# How a Nanobody Meets the Helical Face of a SinR-like Protein

## The starting pose

The target is a SinR-like protein from Enterobacterales, and the chain used here may be only one of its domains. The binder is a nanobody, a single antibody domain that reaches its target mainly through three loops, CDR1 to CDR3. Residues are numbered sequentially along each chain shown.

Target sequence: MARYIITYDLVNRKDYGPLIERIKKYRKWAHPLESVWIVMTDDSATKIRDDLKNCLDNDDKVLVMKTTQGASWSGLNNNVSEWIKNNPAS

Starting nanobody: QVQLVESGGGLVQAGGSLRLSCAASGSIVSTNGNGWYRQAPGKQRELVATIFSDGYTYYADSVKGRFTISRDNAKNTVYLQMNSLKPEDTAVYYCRHLRSNDDDAVVYWGQGTQVTVSS

Folding the sequences together gives this model.
């Protein structure tokens, strides 16, 4: 199971519900920033991107990147901080 | 090259049902039929239903319990079963397919099929 960061830039104030609902289908997820999620999955980055793109259009931007172990943050709520500590990469 | 063919639209009375189909054809290039959107006159195109690679489905609140998306991967076709239709469902319905590789994912849209629900 690998750890991925998901970030997006959505155009035209589209309904985000389907995108958010799809991300929350991963058993392990965190939402540290408005447009940034972290998930743990055995899916590839390409499969994650494709499933998110199923809710998006060609003018929306999405990036999925596998993380290494190192992480630092500031200003996140306690639930997100504990999640990151408890879900290390690799 | 991907070609999308939509069918099943038409005029129906409120409370009725329609089944939309959207078949993709073309060369060896694989696509995934994955959704239906609609656009009523003077409104923005809105998502109606999406089906994901693992079979999970999403529906707009306005259609939940009345519409069902399904897919036949062997025929490269995506369907929308629309039951208990309301005049508010009147719109042009567009299917979508996704073509992807590691570097990009491109959405293809059908030409649209008119659905008109009379009261």
């Amino acid at each position: 199971m690998a750890r991925y960061i998901i970030t997006y830039d959505l155009v035209n104030r589209k309904d985000y519900g389907p995108l958010i609902e799809r991300i929350k289908k991963y058993r392990k997820w965190a939402h540290p920033l408005e447009s940034v999620w972290i998930v743990m999955t055995d899916d590839s980055a390409t499969k994650i991107r494709d499933d998110l793109k199923n809710c998006l259009d060609n003018d929306d931007k999405v990036l999925v990147m596998k993380t290494t172990q190192g992480a630092s943050w500031s200003g996140l709520n306690n639930n997100v901080s504990e999640w990151i500590k408890n879900n290390p990469a690799s | 090259q991907v070609q999308l063919v939509e069918s099943g639209g038409g005029l129906v009375q409120a409370g009725g049902s329609l089944r939309l189909s959207c078949a993709a054809s073309g060369s060896i290039v694989s696509t995934n039929g994955n959704g239906w959107y609609r656009q009523a006159p003077g409104k923005q195109r809105e998502l109606v239903a999406t089906i994901f690679s693992d079979g999970y489905t999403y529906y707009a609140d306005s259609v939940k319990g009345r519409f069902t998306i399904s897919r036949d991967n062997a025929k490269n076709t995506v369907y929308l079963q629309m039951n208990s239709l309301k005049p508010e469902d009147t719109a042009v319905y567009y299917c979508r397919h996704l073509r992807s590789n590691d570097d990009d994912a491109v959405v293809y849209w059908g030409q649209g099929t008119q659905v008109t629900v009379s009261s």

The nanobody sits against helical segments of the target and the short loop that follows Cys55. In CDR2, the binder's Phe52 lies against the target's Arg22, Asp51, Asn54 and Cys55, while its Asp54 forms a salt bridge with the target's Arg22. The binder's Tyr58 rests on the target's Pro18 and Glu21. In CDR3, the binder's Arg96 side chain hydrogen-bonds to the target's backbone at Lys53, Asn54 and Leu56, Leu98 covers the target's Asp50 and Lys53, and Val107 reaches the target's Asn58.

All structures and binding effects described here come from a structure prediction model; none was measured in a laboratory. Each round alters the parent, meaning the best design so far.

## Around the target's Asn54: CDR3, CDR2 and CDR1

Round 1 tests R96Y/D104Q in CDR3. In the parent, the binder's Arg96 makes the three backbone hydrogen bonds just described and also contacts the target's Asn54; Asp104 only grazes the target's Arg49. Applied to this binder, R96Y/D104Q is predicted to yield a looser binder, so the parent stays. Tyr96 keeps just the backbone bond at the target's Asn54, and Gln104 still only grazes Arg49. A likely reason is that tyrosine lacks arginine's charge and length, though the two replacements are not separated.

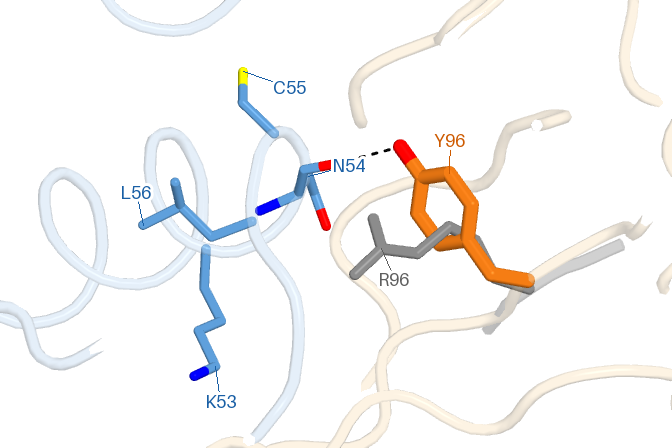
The old side chain is gray, the new one orange and the target blue in this close-up of R96Y near Lys53, Asn54, Cys55 and Leu56. Here and below, any dashes link polar atoms that lie close in one sampled model; the discussion ignores those that don't recur across predictions.

Round 2 takes I51L/F52Y in CDR2. The parent's Ile51 has only a marginal contact with the target's Asn54, whereas Phe52 covers Arg22, Asp51, Asn54 and Cys55. The annotation for I51L/F52Y is that it makes the nanobody bind the target much worse, as modelled, and the parent is kept. The model no longer settles on a reliable arrangement, so no new contacts can be read. Tyrosine's added polar hydroxyl may suit this site poorly, but Leu51 could share the blame.

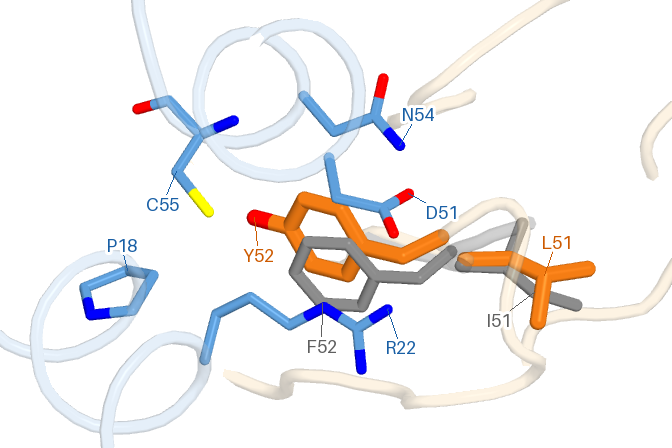
F52Y and I51L laid onto the earlier design's pose, with the target's Pro18, Arg22, Asp51, Asn54 and Cys55.

Round 3 makes a single replacement in CDR1, N32G. The parent's Asn32 has no steady contact with the target. Evaluated computationally, N32G is predicted to help binding, and it is carried forward. Gly32 itself only skims the target's Asn54. Elsewhere, the binder's Asp54 gains a salt bridge with the target's Lys47 and Leu98 reaches Asn54, while Ser53 loses its hydrogen bonds to Lys47 and Asp51. Removing a side chain may let the neighboring loops settle differently.

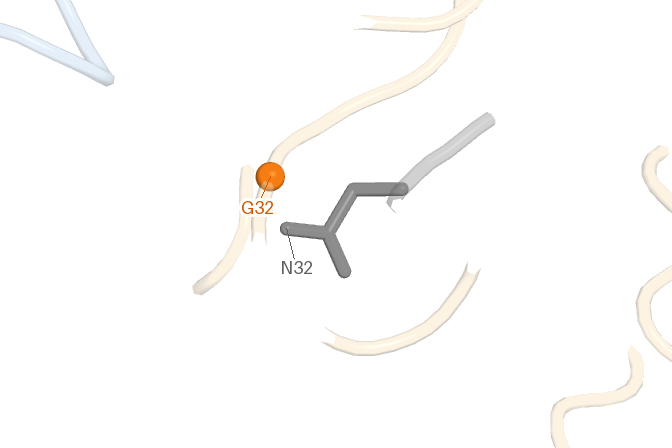
Close-up of N32G, where no target residue is close enough to be drawn.

Round 4 moves to the CDR3 tip with S100K/N101T. In the new parent, the binder's Ser100 hydrogen-bonds to the target's Arg49 and Asp50, and Asn101 uses its backbone to bond to Arg49. As for S100K/N101T on this binder, it is expected to bind the target far more loosely, and it is dropped. No dependable pose emerges. Lysine's positive charge beside the target's Arg49 is a plausible cause, although the paired replacement leaves this open.

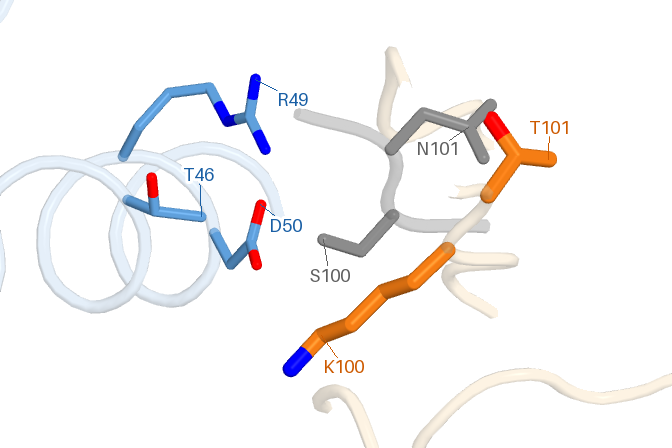
S100K and N101T in close-up, with the target's Thr46, Arg49 and Asp50.

## The loop at Asn58 and the CDR2 edge

Round 5 tests V107F, near the end of CDR3. The parent's Val107 contacts the target's Asn58 and bonds to it through its backbone. Once V107F is considered, binding is expected to decrease relative to the parent, which therefore remains. Phe107 spreads over the target's Lys53, Asn54 and Asp57, but the bond to Asn58 disappears. The binder's Arg96 also loses its bond to the backbone of Lys53 and its packing against Asn54. The larger ring probably disturbs neighboring contacts.

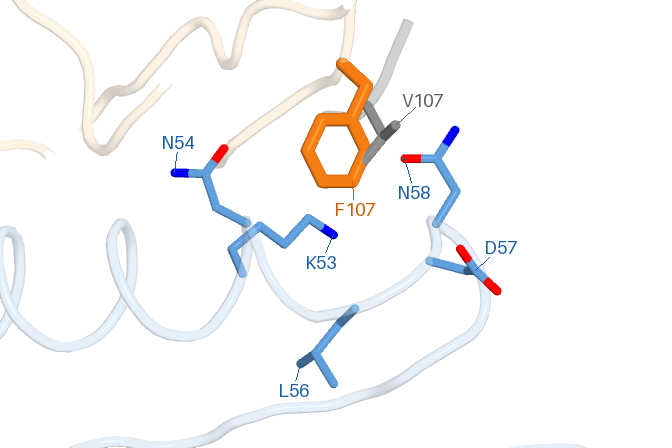
V107F in close-up, with the target's Lys53, Asn54, Leu56, Asp57 and Asn58.

Round 6 pairs T50I/Y58M in CDR2. The parent's Thr50 leans on the target's Asn54, and Tyr58 on Pro18 and Glu21. Predicted binding to the target after T50I/Y58M is improved, tentatively, and both replacements enter the parent. Ile50 now contacts the target's Cys55 as well as Asn54, and Met58 adds Arg22 to its neighbors. Less polar side chains seem to suit this edge, though the pair does not show which one matters more.

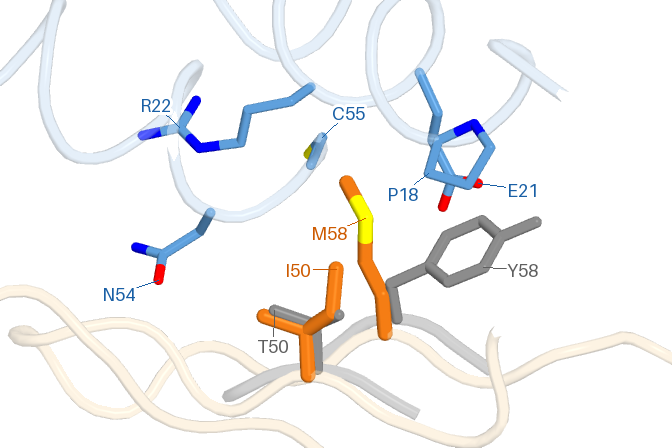
T50I and Y58M in close-up, with the target's Pro18, Glu21, Arg22, Asn54 and Cys55.

## CDR1 and the CDR3 tip

Round 7 returns to CDR1 with G32P/G33S. In the parent, Gly32 makes a backbone hydrogen bond to the target's Asn54, which Gly33 only brushes. Applied to this binder, G32P/G33S yields a looser binder by the model's estimate, and the parent stands. Ser33 gains a hydrogen bond to Asn54, but Pro32 loses its steady contact, and the binder's Asp54 trades its salt bridge with the target's Lys47 for one with Arg22. Proline's rigidity may be unwelcome here, though Ser33 changes alongside it.

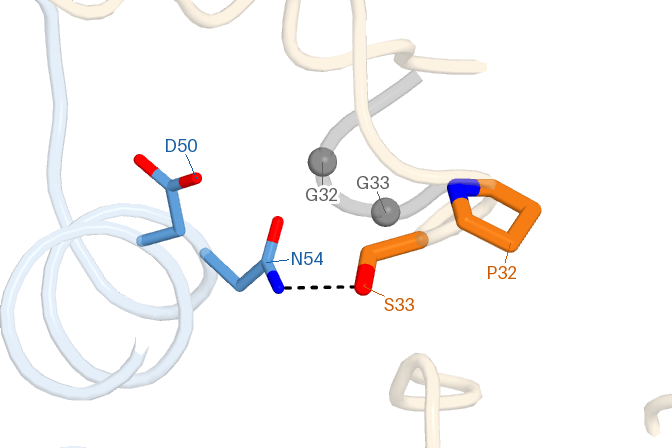
G32P and G33S in close-up, with the target's Asp50 and Asn54.

Round 8 replaces one CDR3 residue, N101L. The parent's Asn101 meets the target's Arg49 through a backbone hydrogen bond. The annotation for N101L is that the nanobody is predicted to bind the target no differently, so the parent is retained. Leu101 keeps that bond. The binder's Tyr56 gains a bond to Glu21, while Leu98 loses Asn54 and two bonds at the target's Asp57 and Asn58 vanish. Because the contact at 101 comes from the backbone, the side chain may matter little.

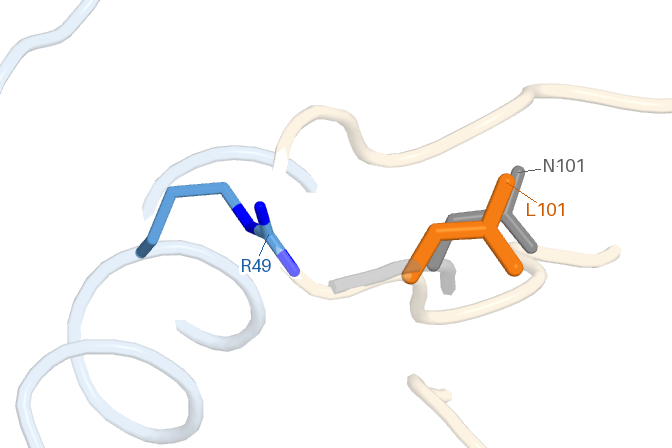
N101L in close-up, with the target's Arg49.

## The Phe52 site and its neighbors

Round 9 combines F52R/R96S. The parent's Phe52 still covers the target's Arg22, Asp51, Asn54 and Cys55, and Arg96 still bonds to the backbone at Lys53, Asn54 and Leu56. In the computed evaluation, F52R/R96S severely hurts binding, and it is set aside. No trustworthy interface remains to describe. Placing arginine near the target's Arg22 invites charge repulsion, while serine is too short to replace Arg96; the pair cannot divide the loss between them.

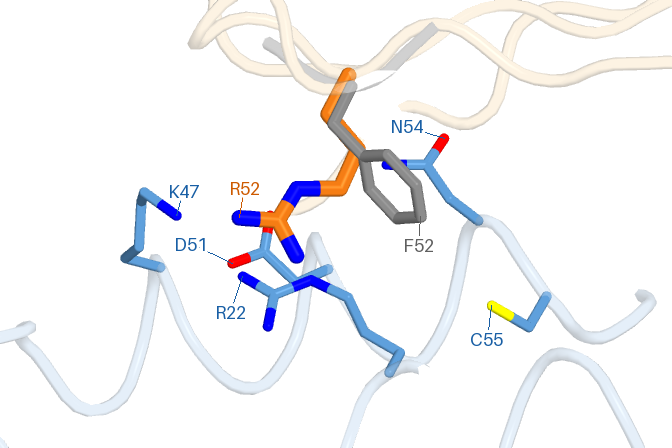
F52R laid onto the earlier design's pose, with the target's Arg22, Lys47, Asp51, Asn54 and Cys55.

Round 10 tries M58N/L98Q, one replacement in CDR2 and one in CDR3. The parent's Met58 touches the target's Pro18, Glu21 and Arg22; Leu98 covers Asp50, Lys53 and Asn54. As for M58N/L98Q on this binder, it is predicted to bind the target much more loosely, and the parent carries on. The model offers no reliable pose. Both replacements exchange a nonpolar side chain for a polar one, which probably weakens the packing, but their shares are unknown.

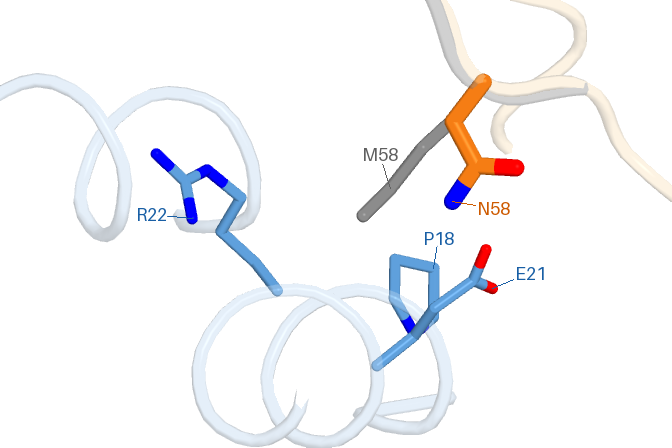
M58N laid onto the earlier design's pose, with the target's Pro18, Glu21 and Arg22.

Round 11 examines G32Y/F52Y. The parent's Gly32 bonds to the target's Asn54 through its backbone, beside Phe52 and its four target neighbors. Once G32Y/F52Y is considered, binding is expected to decrease sharply relative to the parent, which is kept. Again the predicted complex is too uncertain to read. A bulky side chain at 32 and an added hydroxyl at 52 are both possible causes.

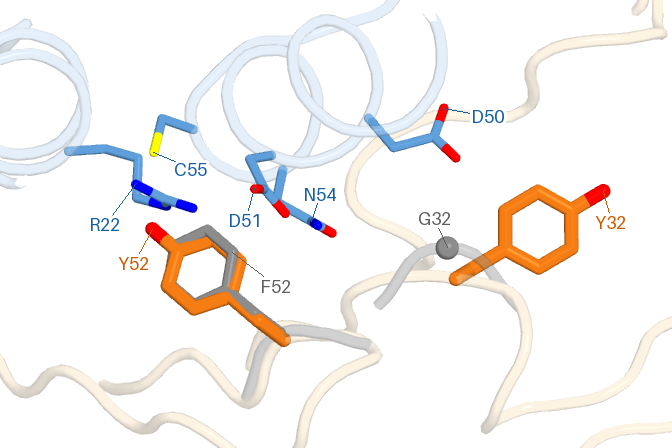
G32Y and F52Y laid onto the earlier design's pose, with the target's Arg22, Asp50, Asp51, Asn54 and Cys55.

## The CDR2 strand and CDR3 together

Round 12 joins I50L/D102K. The parent's Ile50 contacts the target's Asn54 and Cys55, and Asp102 makes a backbone hydrogen bond to Arg49. Predicted binding after I50L/D102K is improved, tentatively, and both replacements are carried forward. Leu50 now touches only Cys55, and Lys102 keeps the backbone bond. The binder's Ile51 gains a backbone bond to the target's Asn54, and Asp54 now bridges Arg22 as well as Lys47. These gains may outweigh the losses of Gly32's bond and Arg96's packing at Asn54, but the pair hides each share.

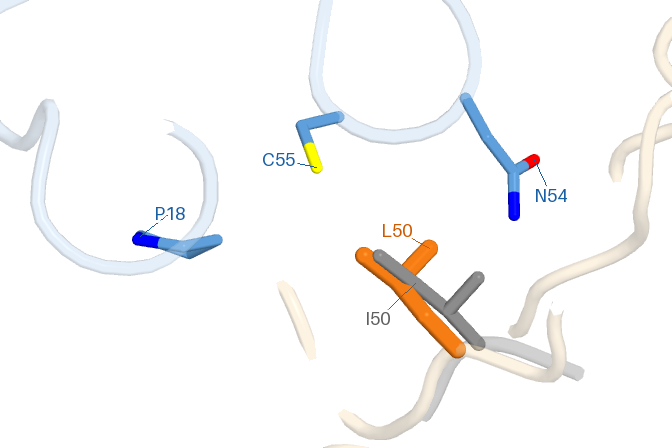
I50L in close-up, with the target's Pro18, Asn54 and Cys55.

Round 13 tests I51Y/L98A. The parent's Ile51 bonds to the target's Asn54 through its backbone, and Leu98 covers Asp50, Lys53 and Asn54. Applied to this binder, I51Y/L98A yields a far looser binder in the model, so the parent remains. Tyr51 retains its backbone bond, but Ala98 merely grazes Asn54. The lost nonpolar bulk at 98 is a reasonable suspect, with Tyr51 not excluded.

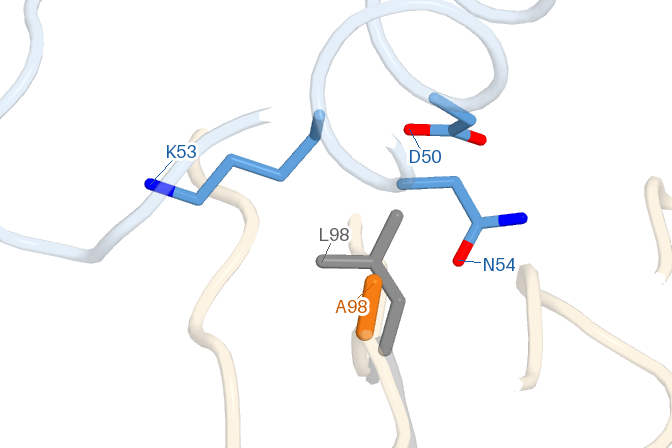
L98A in close-up, with the target's Asp50, Lys53 and Asn54.

Round 14 pairs I51L/A105R. The parent's Ile51 holds the same backbone bond to the target's Asn54, and Ala105 rests on Lys53. The annotation for I51L/A105R is that it makes the nanobody bind the target much worse, by prediction, and it is discarded. Arg105 gains a salt bridge with the target's Asp50 and a backbone bond to Lys53, yet Leu51 loses its steady contact and the binder's Asp54 loses its salt bridge with Lys47. Arginine's bulk may cost more than its new charge pairing returns, though Leu51 confuses the picture.

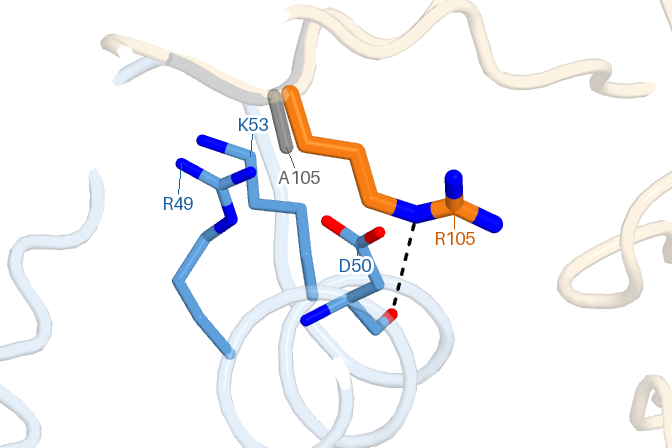
A105R in close-up, with the target's Arg49, Asp50 and Lys53.

Round 15 isolates position 58 with M58Y. The parent's Met58 touches the target's Pro18, Glu21 and Arg22. In the computed evaluation, M58Y hurts binding, and methionine stays. Tyr58 keeps Pro18 and Glu21 but loses Arg22. Methionine's flexible, nonpolar chain probably fits this edge better than a rigid ring.

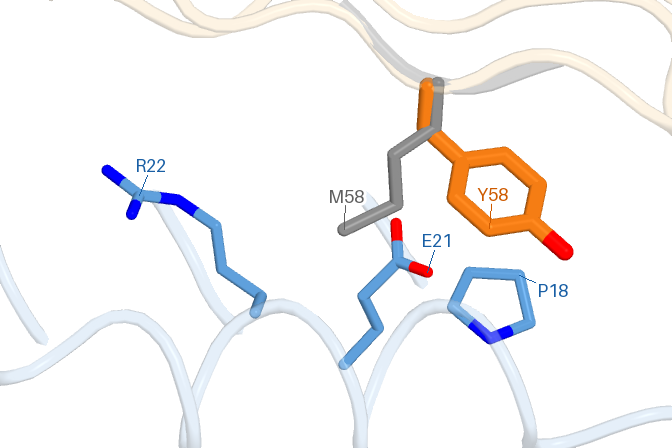
M58Y in close-up, with the target's Pro18, Glu21 and Arg22.

Round 16 sets L98D/D104E in CDR3. The parent's Leu98 covers the target's Asp50, Lys53 and Asn54, while Asp104 makes a backbone bond to Arg49. As for L98D/D104E on this binder, it is expected to bind the target far more loosely, and the parent holds. Asp98 bonds to the backbone of Asn54 but no longer covers Asp50 or Lys53, and Glu104 only grazes Arg49. A negative charge near the target's Asp50 is likely unfavorable, although Glu104 may contribute.

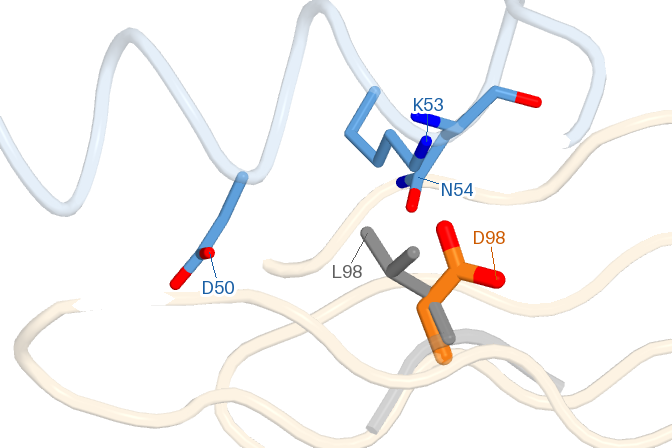
L98D in close-up, with the target's Asp50, Lys53 and Asn54.

## CDR1 and CDR2 beside Asn54

Round 17 makes one replacement, G33D. The parent's Gly33 scarcely meets the target's Asn54. Once G33D is considered, binding is expected to stay level with the parent, which is retained. Asp33 contacts the target's Asp51 and Asn54, and the binder's Ser53 regains bonds to Asp51, but the binder's Asp54 loses its salt bridge with Lys47. New contacts may be offset by that loss and by the negative charge facing Asp51.

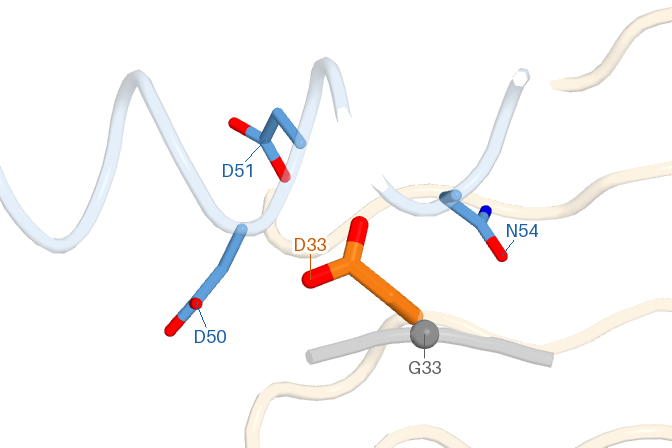
G33D in close-up, with the target's Asp50, Asp51 and Asn54.

Round 18 isolates position 50 with L50I. The parent's Leu50 contacts the target's Cys55. Predicted binding after L50I is reduced, tentatively, and leucine remains. Ile50 touches both Asn54 and Cys55, and the binder's Arg96 again packs against Asn54, but Ile51 loses its backbone bond there. The different side-chain shape may shift this strand; added contacts alone do not explain the result.

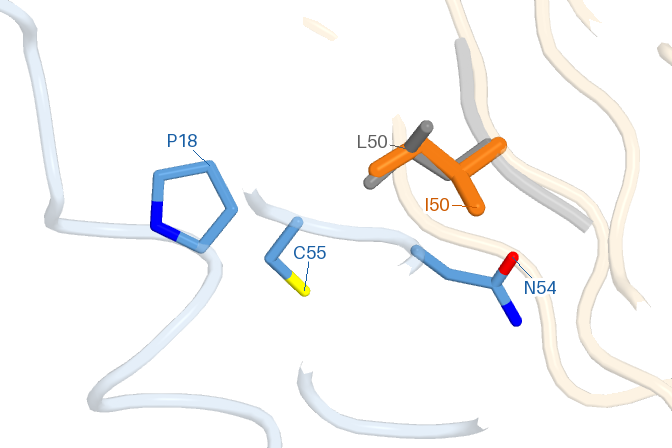
L50I in close-up, with the target's Pro18, Asn54 and Cys55.

## The resulting complex

The best design overall is the parent that emerges from Round 12. It carries N32G, T50L, Y58M and D102K relative to the start, and its binding is predicted to be far better.

Final nanobody: QVQLVESGGGLVQAGGSLRLSCAASGSIVSTGGNGWYRQAPGKQRELVALIFSDGYTMYADSVKGRFTISRDNAKNTVYLQMNSLKPEDTAVYYCRHLRSNKDDAVVYWGQGTQVTVSS

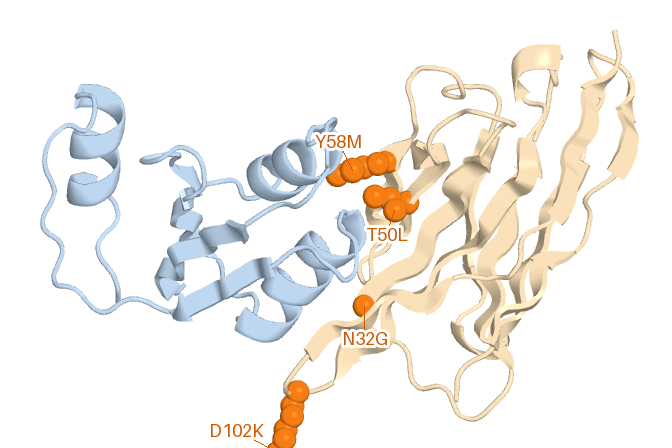
The whole final complex, with the target pale blue, the binder pale orange and the side chains that differ from the start as orange spheres.

## What this target wants from a binder

The predictions favor a nonpolar CDR2 surface. Phe52 anchors it against the target's Arg22, Asp51, Asn54 and Cys55; tyrosine and arginine there accompany large predicted losses, though always with a second replacement. Position 58 favors methionine over tyrosine, and position 50 favors leucine over isoleucine, both shown by single replacements. Nearby, the binder's Asp54 suits the target's positive Arg22 and Lys47.

In CDR3, the predictions favor a long, positive Arg96 reaching the target's backbone and a nonpolar Leu98 over Asp50, Lys53 and Asn54. Glutamine, alanine and aspartate at 98 all coincide with large losses, but never alone. Small residues look preferable at 100 and 105, again with that doubt, while valine at 107 is favored over phenylalanine in a direct test. Position 101 tolerates leucine, and the benefit of Lys102 remains tied to Leu50.

In CDR1, glycine at 32 is favored over asparagine, and the paired tests with proline or tyrosine offer no encouragement to add bulk. Aspartate at 33 appears neutral. Overall, the predictions advise against polar substitutes in the nonpolar contacts, against repelling charges near the target's Arg22, Arg49 and Asp50, and against trusting a new salt bridge or a wider contact to make up for a disturbed neighbor.